Designing an antibody against ZapC

This site on the cell division protein ZapC, from Idiomarina loihiensis, mixes greasy and charged surfaces. A helix and a strand present hydrophobic side chains bordered by acidic residues and arginines, so a binder must cover nonpolar surface without stranding charges away from water. All structures and binding outcomes here are computed predictions, and none comes from an assay.

Target sequence: MESESHWLWLFNTESGKLSVKLSDTDVFDTPYKPSQLVNIHFNEQMMDIEDATTFQIVSETLEAYPADKMPCAPQNAALNATAWCRFGRPQMPQSWHFQKSDISEWPLERRLCELNSGFDQGLFLILDTDDEFATCLLLSEGMQLSAIKSLRQYHVIKVTLNRLLPATVDLALSAQSNWGQQLA

Starting antibody Fv: VH: QVQLVQSGAEVKKPGASVKLSCKASGYTFTEYYINWVRQAPGKGLEWIARIYPGSGSTYYNEKFKGRATLTADKSTSTAYMQLSSLRSEDTAVYFCARDTPAYWLKGYFDYWGQGTTVTVSS VL: DIVMTQSPSSLSASVGDRVTITCKASQGISSYVAWYQQKPGKAPKALIYAASYLQSGVPDRFTGSGSGTDFTLTISSLQPEDFADYFCQQHNSYPLTFGGGTKVEIK

Modelled complex:
Amino acid sequence: MESESHWLWLFNTESGKLSVKLSDTDVFDTPYKPSQLVNIHFNEQMMDIEDATTFQIVSETLEAYPADKMPCAPQNAALNATAWCRFGRPQMPQSWHFQKSDISEWPLERRLCELNSGFDQGLFLILDTDDEFATCLLLSEGMQLSAIKSLRQYHVIKVTLNRLLPATVDLALSAQSNWGQQLA
Amino acid sequence: QVQLVQSGAEVKKPGASVKLSCKASGYTFTEYYINWVRQAPGKGLEWIARIYPGSGSTYYNEKFKGRATLTADKSTSTAYMQLSSLRSEDTAVYFCARDTPAYWLKGYFDYWGQGTTVTVSS
Amino acid sequence: DIVMTQSPSSLSASVGDRVTITCKASQGISSYVAWYQQKPGKAPKALIYAASYLQSGVPDRFTGSGSGTDFTLTISSLQPEDFADYFCQQHNSYPLTFGGGTKVEIK
Repeated sequence: MESESHWLWLFNTESGKLSVKLSDTDVFDTPYKPSQLVNIHFNEQMMDIEDATTFQIVSETLEAYPADKMPCAPQNAALNATAWCRFGRPQMPQSWHFQKSDISEWPLERRLCELNSGFDQGLFLILDTDDEFATCLLLSEGMQLSAIKSLRQYHVIKVTLNRLLPATVDLALSAQSNWGQQLA
Repeated sequence: QVQLVQSGAEVKKPGASVKLSCKASGYTFTEYYINWVRQAPGKGLEWIARIYPGSGSTYYNEKFKGRATLTADKSTSTAYMQLSSLRSEDTAVYFCARDTPAYWLKGYFDYWGQGTTVTVSS
Repeated sequence: DIVMTQSPSSLSASVGDRVTITCKASQGISSYVAWYQQKPGKAPKALIYAASYLQSGVPDRFTGSGSGTDFTLTISSLQPEDFADYFCQQHNSYPLTFGGGTKVEIK
């Protein structure tokens, strides 16, 4: 999918909606509220090369997985990931929602992870790390975090690296390593 | 204009240590990774380690872990690499290189220092 | 560690020739390949990132392609200033690793 050269960020100050104009007739709405966003003082703004690169890389990463193993359309996840990378407000860590793992280091090549709240286990895209924390975007449709709190699809949470679990979909592909690595 | 200016050539004996510097200008030093890469005479490139000056977080190639130490001084916008227990095979040109801040492009070096030659001989 | 196998190790070509350099990764690395140019006595210069994106200021005669394990750098019309060593580098996983290099000599 060719994306970036004609795509525009839209921000409607009355509705508080951040969107991507894909064509004259096609607008993709992000689920983020203004309180979750920064740098939204515009009506219309061109996507830059960094935005387009983020979209392409995330799309390609997710498209390498069988469609029946992914809980989301790769393009929708990529659009929301690009939006969050550009406009998302820095998150405070919320690691206490999640059980600790055995992981002391996280491999650079692992772009997907899972988190386990004890109530649910969700699939996430890792948007960023600073070697202590990971900023993770939920790919699963939703995830219960506690008796009274849930995380909605495409919403973002920040955790220490010792909460990250290997994604089940990556473990399955690793078992078929030669064939799985040639799917790109 | 982004620049990475490295310290001058060093001649060392086996067993000694060397500390190389890389002074950054033209961008916000704390927002980009600094990587160290070496090139032995007539050889290819070998990644040593990287540091994020904003947090001081480091990551080392296992080959150099225990011998290489990366630090950064935010006040002078200068990254440092110390390499200890030098051997003749450590003779190389040592480069610092800037890593882009975008997560998806980590490990890609958009700007390089001019290199520092380290010669280890008895 | 991901081994990057680059070929050829050297080649000779004339001004105006199309030159192709290949790089093969020992395992899938998606599109996380960079290409660098290095002239004698100089630091490497970035050409391409993420397999196919051209670094700012690099002439459009340089193109990159590939995904998975097989990657290609193409110079569509070789110029005298393109005499150099060329290196691929994977930026998919640590440790970051480079191909062995290709020396391009202009006749």

Numbering runs sequentially along each chain. At the start, heavy-chain Y103 lies along target I126 to T129, while heavy-chain W104 rests against target T54, I57, V58, R111 and L125. The light chain meets the target helix and the loop around L108. Each trial mutates the template, meaning the best design so far.

1. What do heavy-chain P101Y and light-chain A50S and Y53T do together? Result: Predicted binding is about the same, and the template stays. Light-chain T53 trades the tyrosine's contact with target Q56 for packing on I49 and a hydrogen bond to target T53. Light-chain S50 only grazes target I57, where alanine packs, and heavy-chain position 101 has no steady contact either way. The pose shifts and heavy-chain R50 loses its salt bridge to target D131, so gains and losses may cancel.

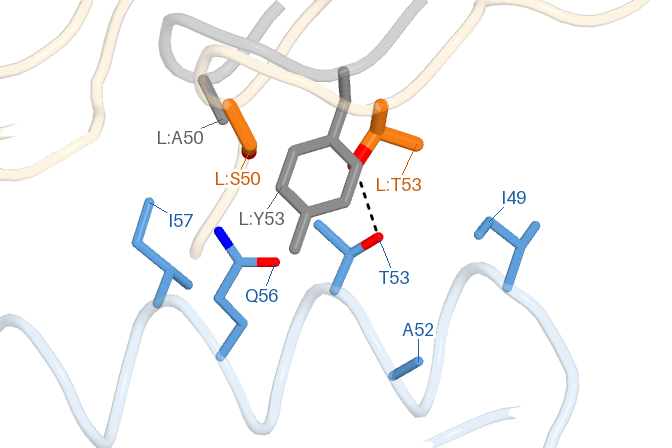
Light-chain Y53T and A50S near target I49, T53, Q56 and I57, with old side chains gray, new ones orange and target residues blue. These views use one predicted model apiece and draw its polar contacts as dashes; the description keeps to bonds found in a majority of the models.

2. How does the design respond to heavy-chain W104P with light-chain Y53L? Result: It is predicted to bind far worse. No reliable pose emerges. Proline cannot match the tryptophan's reach from helix to strand, a likely cause, although the tyrosine against target Q56 is replaced too.

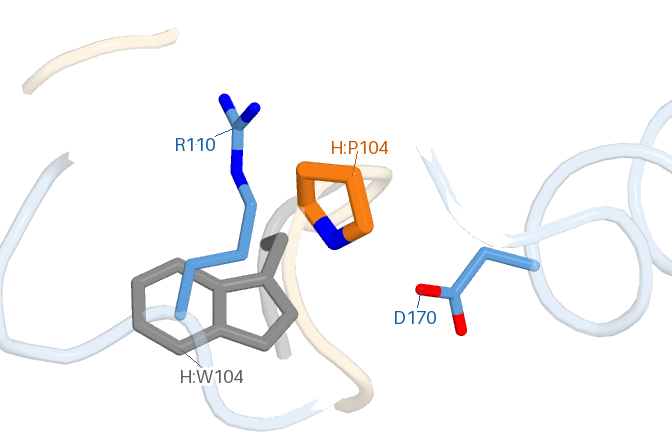
Heavy-chain W104P, with the old binder laid onto the new pose and target R110 and D170 drawn.

3. What happens when light-chain Y53T accompanies light-chain H91Y? Result: The pair is predicted to bind far better and becomes the template. The threonine leaves target Q56 to pack on target I49 and T53 and hydrogen-bond to the latter. Its methyl and hydroxyl plausibly suit this mixed patch. Light-chain position 91 still only brushes target L108 and R111, but the neighboring light-chain N92 gains a backbone hydrogen bond to R111. Neither mutation can claim sole credit.

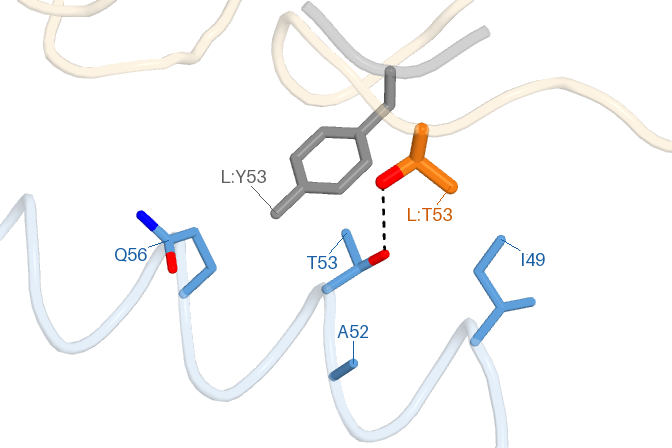
Light-chain Y53T beside target I49, A52, T53 and Q56.

4. What follows from light-chain A50S and S93R? Result: Predicted binding is far worse, with no dependable pose. In the template, light-chain A50 skims the helix and S93 lies against target E109. Arginine might seem a match for glutamate, but its bulk or the nearby target R110 and R111 may oppose it.

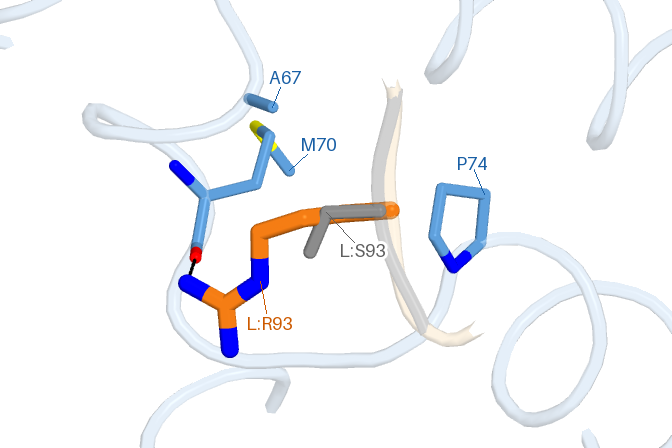
Light-chain S93R, with the old binder laid onto the new pose and target A67, M70 and P74 drawn.

5. How does heavy-chain L105Y fare with light-chain A50S and Y91H? Result: This variant is predicted to bind far worse. It cannot be placed with confidence, and none of the replaced residues has a firm target contact. The larger ring might disturb the loop carrying heavy-chain W104.

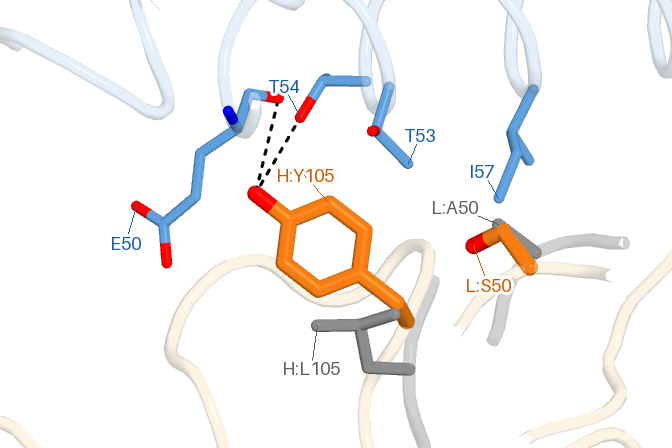
Heavy-chain L105Y and light-chain A50S with target E50, T53, T54 and I57.

6. What if heavy-chain T100S joins light-chain A50S and Y91H instead? Result: Predicted binding is probably worse, so the template holds. Heavy-chain position 100 still lacks a steady contact, and both light-chain positions keep their faint ones. At target D131, a hydrogen bond from heavy-chain S57 gives way to packing by heavy-chain S55, possibly a poorer exchange for a carboxylate.

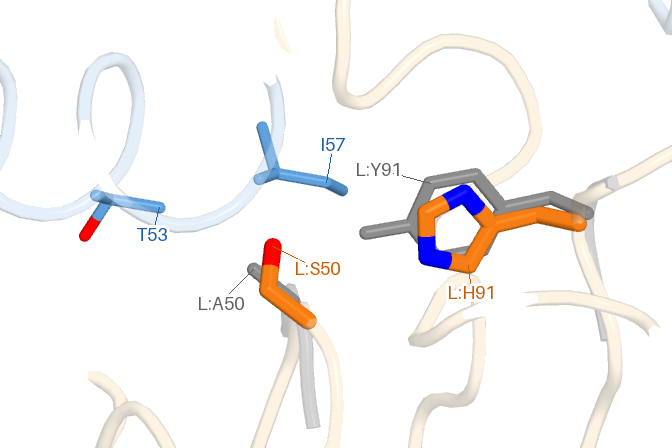
Light-chain A50S and Y91H with target T53 and I57.

7. What is the effect of light-chain S30R and Y94N? Result: The design is predicted to bind far worse. Unlike the peripheral serine, the arginine packs on target T61 and hydrogen-bonds to the E109 backbone, but it also nears the like charge of target R111. The asparagine still meets target L108, though without an aromatic face. Repulsion and poorer hydrophobic cover may both contribute.

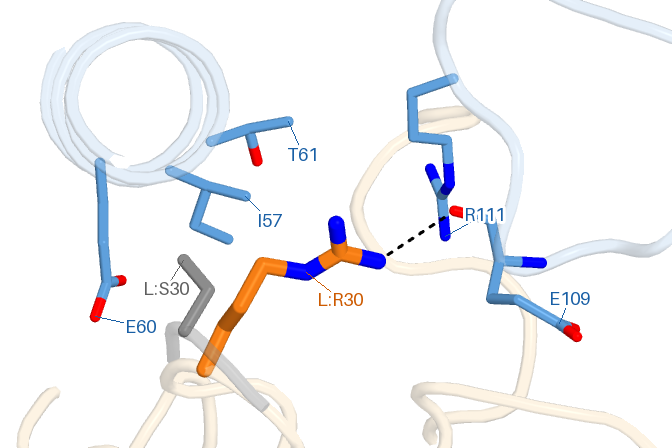
Light-chain S30R among target E60, T61, E109 and R111.

8. How do light-chain Y91H and Y94W compare with the template? Result: They give better predicted binding and are carried forward. Tryptophan keeps the contact with target L108 using a broader ring, while the restored histidine stays marginal. Heavy-chain Y103 gains a backbone hydrogen bond to target R111, and heavy-chain W104 adds packing on target T61 and a hydrogen bond to the I126 backbone. These gains may outweigh hydrogen bonds lost elsewhere.

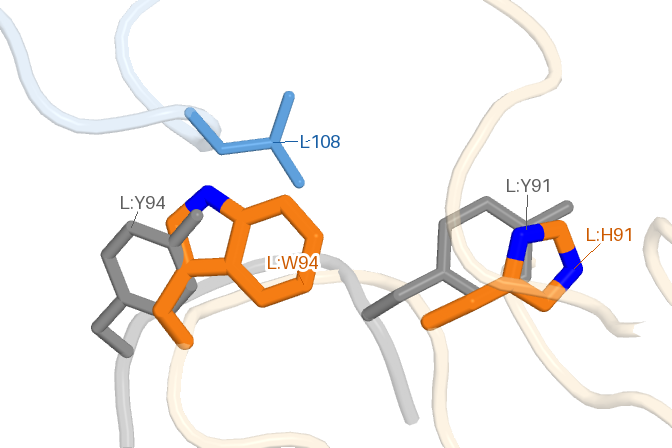
Light-chain Y94W and Y91H with target L108.

9. What comes of heavy-chain T100R with light-chain A50S and W94Y? Result: The combination is predicted to bind far worse. Arginine forms a salt bridge to target E50 where threonine has no steady partner, and the light-chain positions change little in their contacts. However, heavy-chain Y103 loses its hold on target L108 and R111, which may cost more than the new charge pair returns.

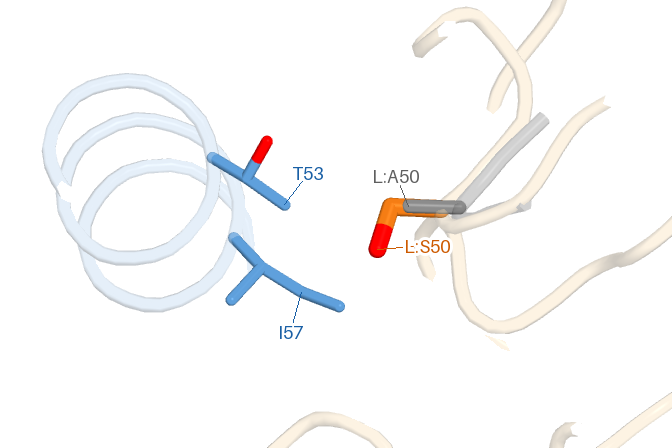
Light-chain A50S beside target T53 and I57.

10. What about heavy-chain L105S with light-chain N92M and W94S? Result: Far worse binding is predicted, and no trustworthy pose is found. In this template, heavy-chain L105 rests on target E50 and T53, light-chain W94 covers target L108, and light-chain N92 skims the target loop. The small serines probably remove useful packing, though the methionine's part is unknown.

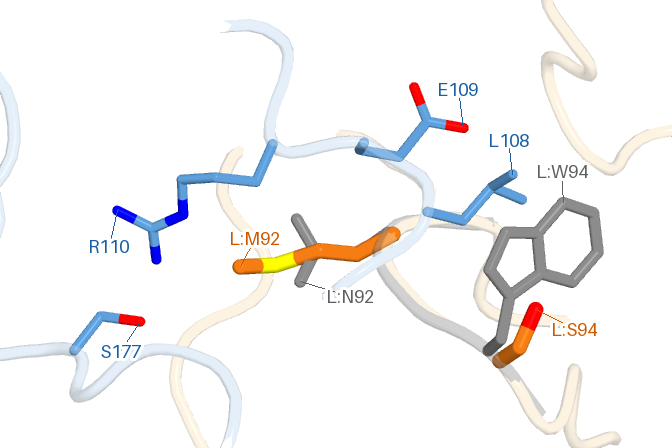
Light-chain N92M and W94S, with the old binder laid onto the new pose and target L108, E109 and R110 drawn.

11. What does heavy-chain A102G do alongside light-chain A50S and W94Y? Result: The variant is predicted to bind worse. Neither alanine nor glycine steadily touches the target, and the light-chain positions keep their contacts. Heavy-chain Y103 loses its backbone hydrogen bond to target R111, perhaps because the adjacent glycine loosens the loop.

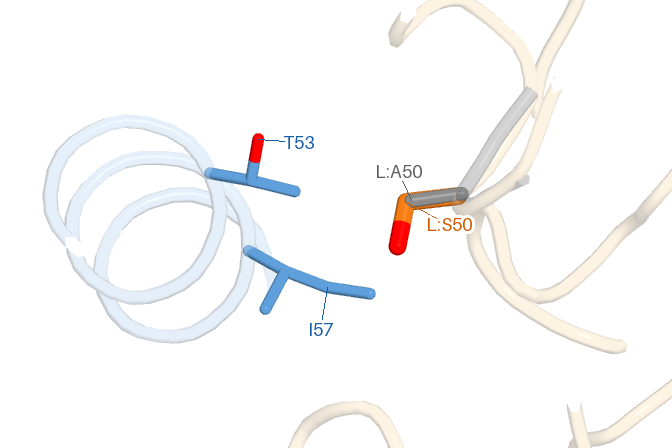
Light-chain A50S with target T53 and I57.

12. What does heavy-chain A102S do alongside light-chain A50S and W94Y? Result: It is predicted to bind slightly better and becomes the template. Heavy-chain S102 has no steady contact, light-chain S50 skims the helix as alanine does, and light-chain Y94 still covers target L108. The contacts do not explain the gain. Only heavy-chain position 102 differs from trial 11, so serine is favored over glycine there, possibly through loop shape.

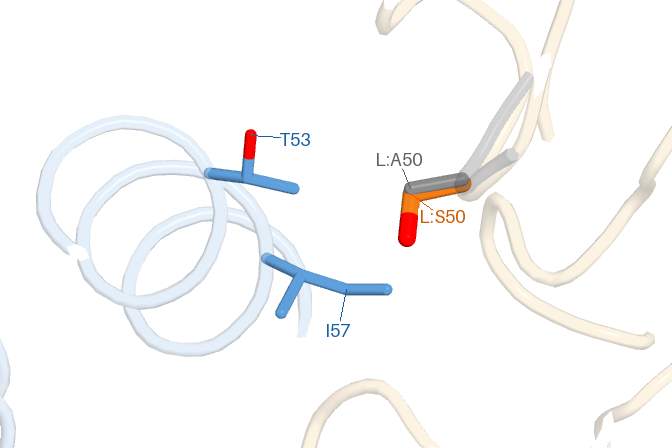
Light-chain A50S near target T53 and I57.

13. How do heavy-chain S102A and G107D affect the design? Result: Binding is predicted to be far worse. The alanine has no steady contact, while aspartate grazes target L108, which glycine does not. Heavy-chain Y103 loses packing on L108, and light-chain Y32 loses packing on target R111. The added charge or bulk may unsettle these rings.

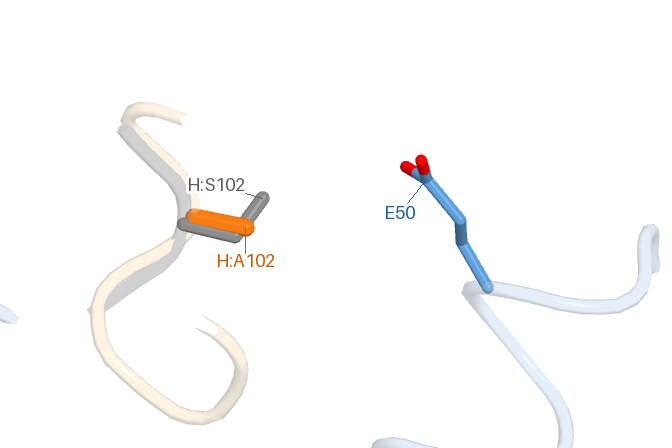
Heavy-chain S102A with target E50.

14. What happens with heavy-chain S57R and S102A plus light-chain T53Y? Result: This set is predicted to bind far worse. Arginine stays in touch with target D131 and adds a salt bridge to E132, while alanine brushes target E50. Tyrosine spreads over target M1, I49, A52, T53 and Q56 but gives up the hydrogen bond to target T53. Heavy-chain Y103 again loses target L108 and R111, suggesting that the edges gain at the center's expense.

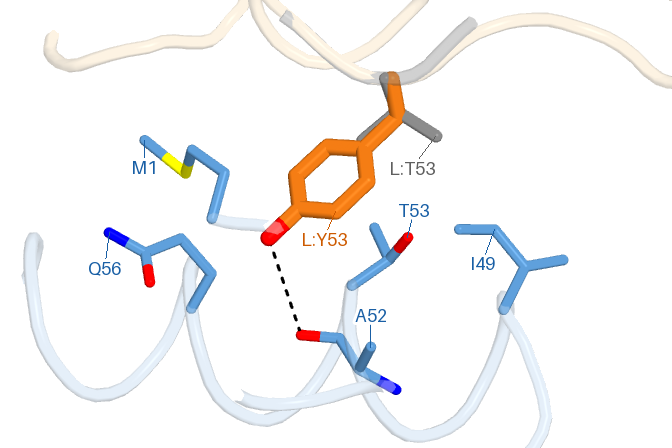
Light-chain T53Y among target M1, I49, A52, T53 and Q56.

15. What if heavy-chain S102A is paired with heavy-chain G107A? Result: The prediction is far worse binding. Heavy-chain A102 has no steady contact and A107 just reaches target L108, while heavy-chain Y103 loses its packing there and its backbone hydrogen bond to target R111. With trial 13, this suggests that even a methyl crowds position 107, although both trials also carry S102A.

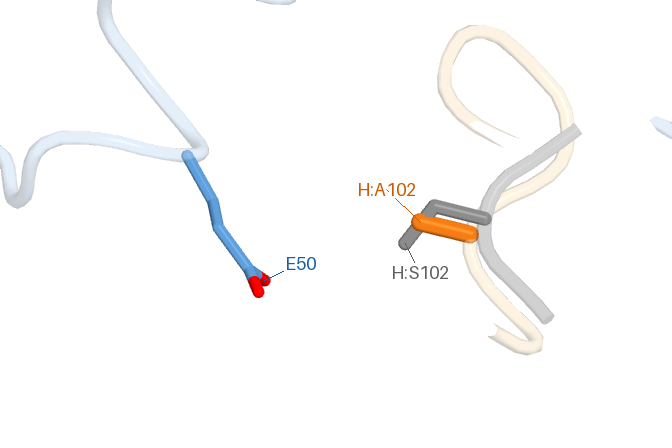
Heavy-chain S102A near target E50.

The best design comes from trial 12 and differs from the start by heavy-chain A102S and light-chain A50S and Y53T. It is predicted to bind far better than the starting antibody, with a confidently modelled interface.

Final design: VH: QVQLVQSGAEVKKPGASVKLSCKASGYTFTEYYINWVRQAPGKGLEWIARIYPGSGSTYYNEKFKGRATLTADKSTSTAYMQLSSLRSEDTAVYFCARDTPSYWLKGYFDYWGQGTTVTVSS VL: DIVMTQSPSSLSASVGDRVTITCKASQGISSYVAWYQQKPGKAPKALIYSASTLQSGVPDRFTGSGSGTDFTLTISSLQPEDFADYFCQQHNSYPLTFGGGTKVEIK

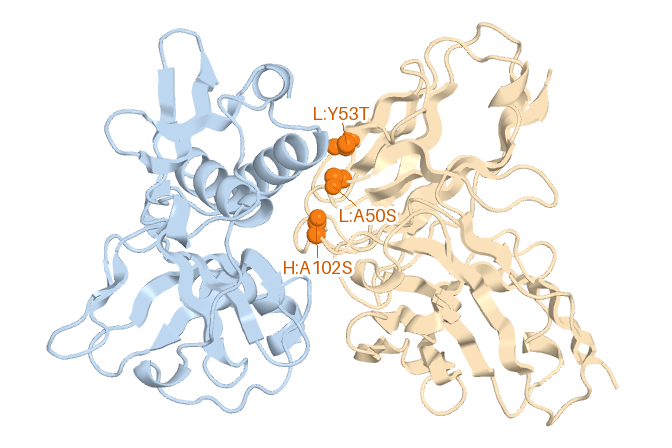
The final complex, with ZapC pale blue, the antibody pale orange and side chains that differ from the start as orange spheres.

The predictions favor an aromatic center: heavy-chain Y103 against target L108, R111 and the strand, and heavy-chain W104 against target I57, V58, T61 and L125. Around it, they favor heavy-chain L105 on the helix, light-chain Y32 on target I57 and R111, and tyrosine or tryptophan at light-chain 94 over target L108. Small hydroxyl side chains serve the rim, where light-chain T53 hydrogen-bonds to target T53, light-chain S31 to target E60, and heavy-chain S57 to target D131. Within the central loop, the favored residues are serine at heavy-chain 102 and glycine at 107.

Because mutations come in groups, most single-position preferences remain inferences. The predictions argue against stripping out the aromatic rings or adding arginine around this site, even where it finds a salt bridge. Above all, they disfavor new contacts that come with heavy-chain Y103 losing its hold on target L108 and R111.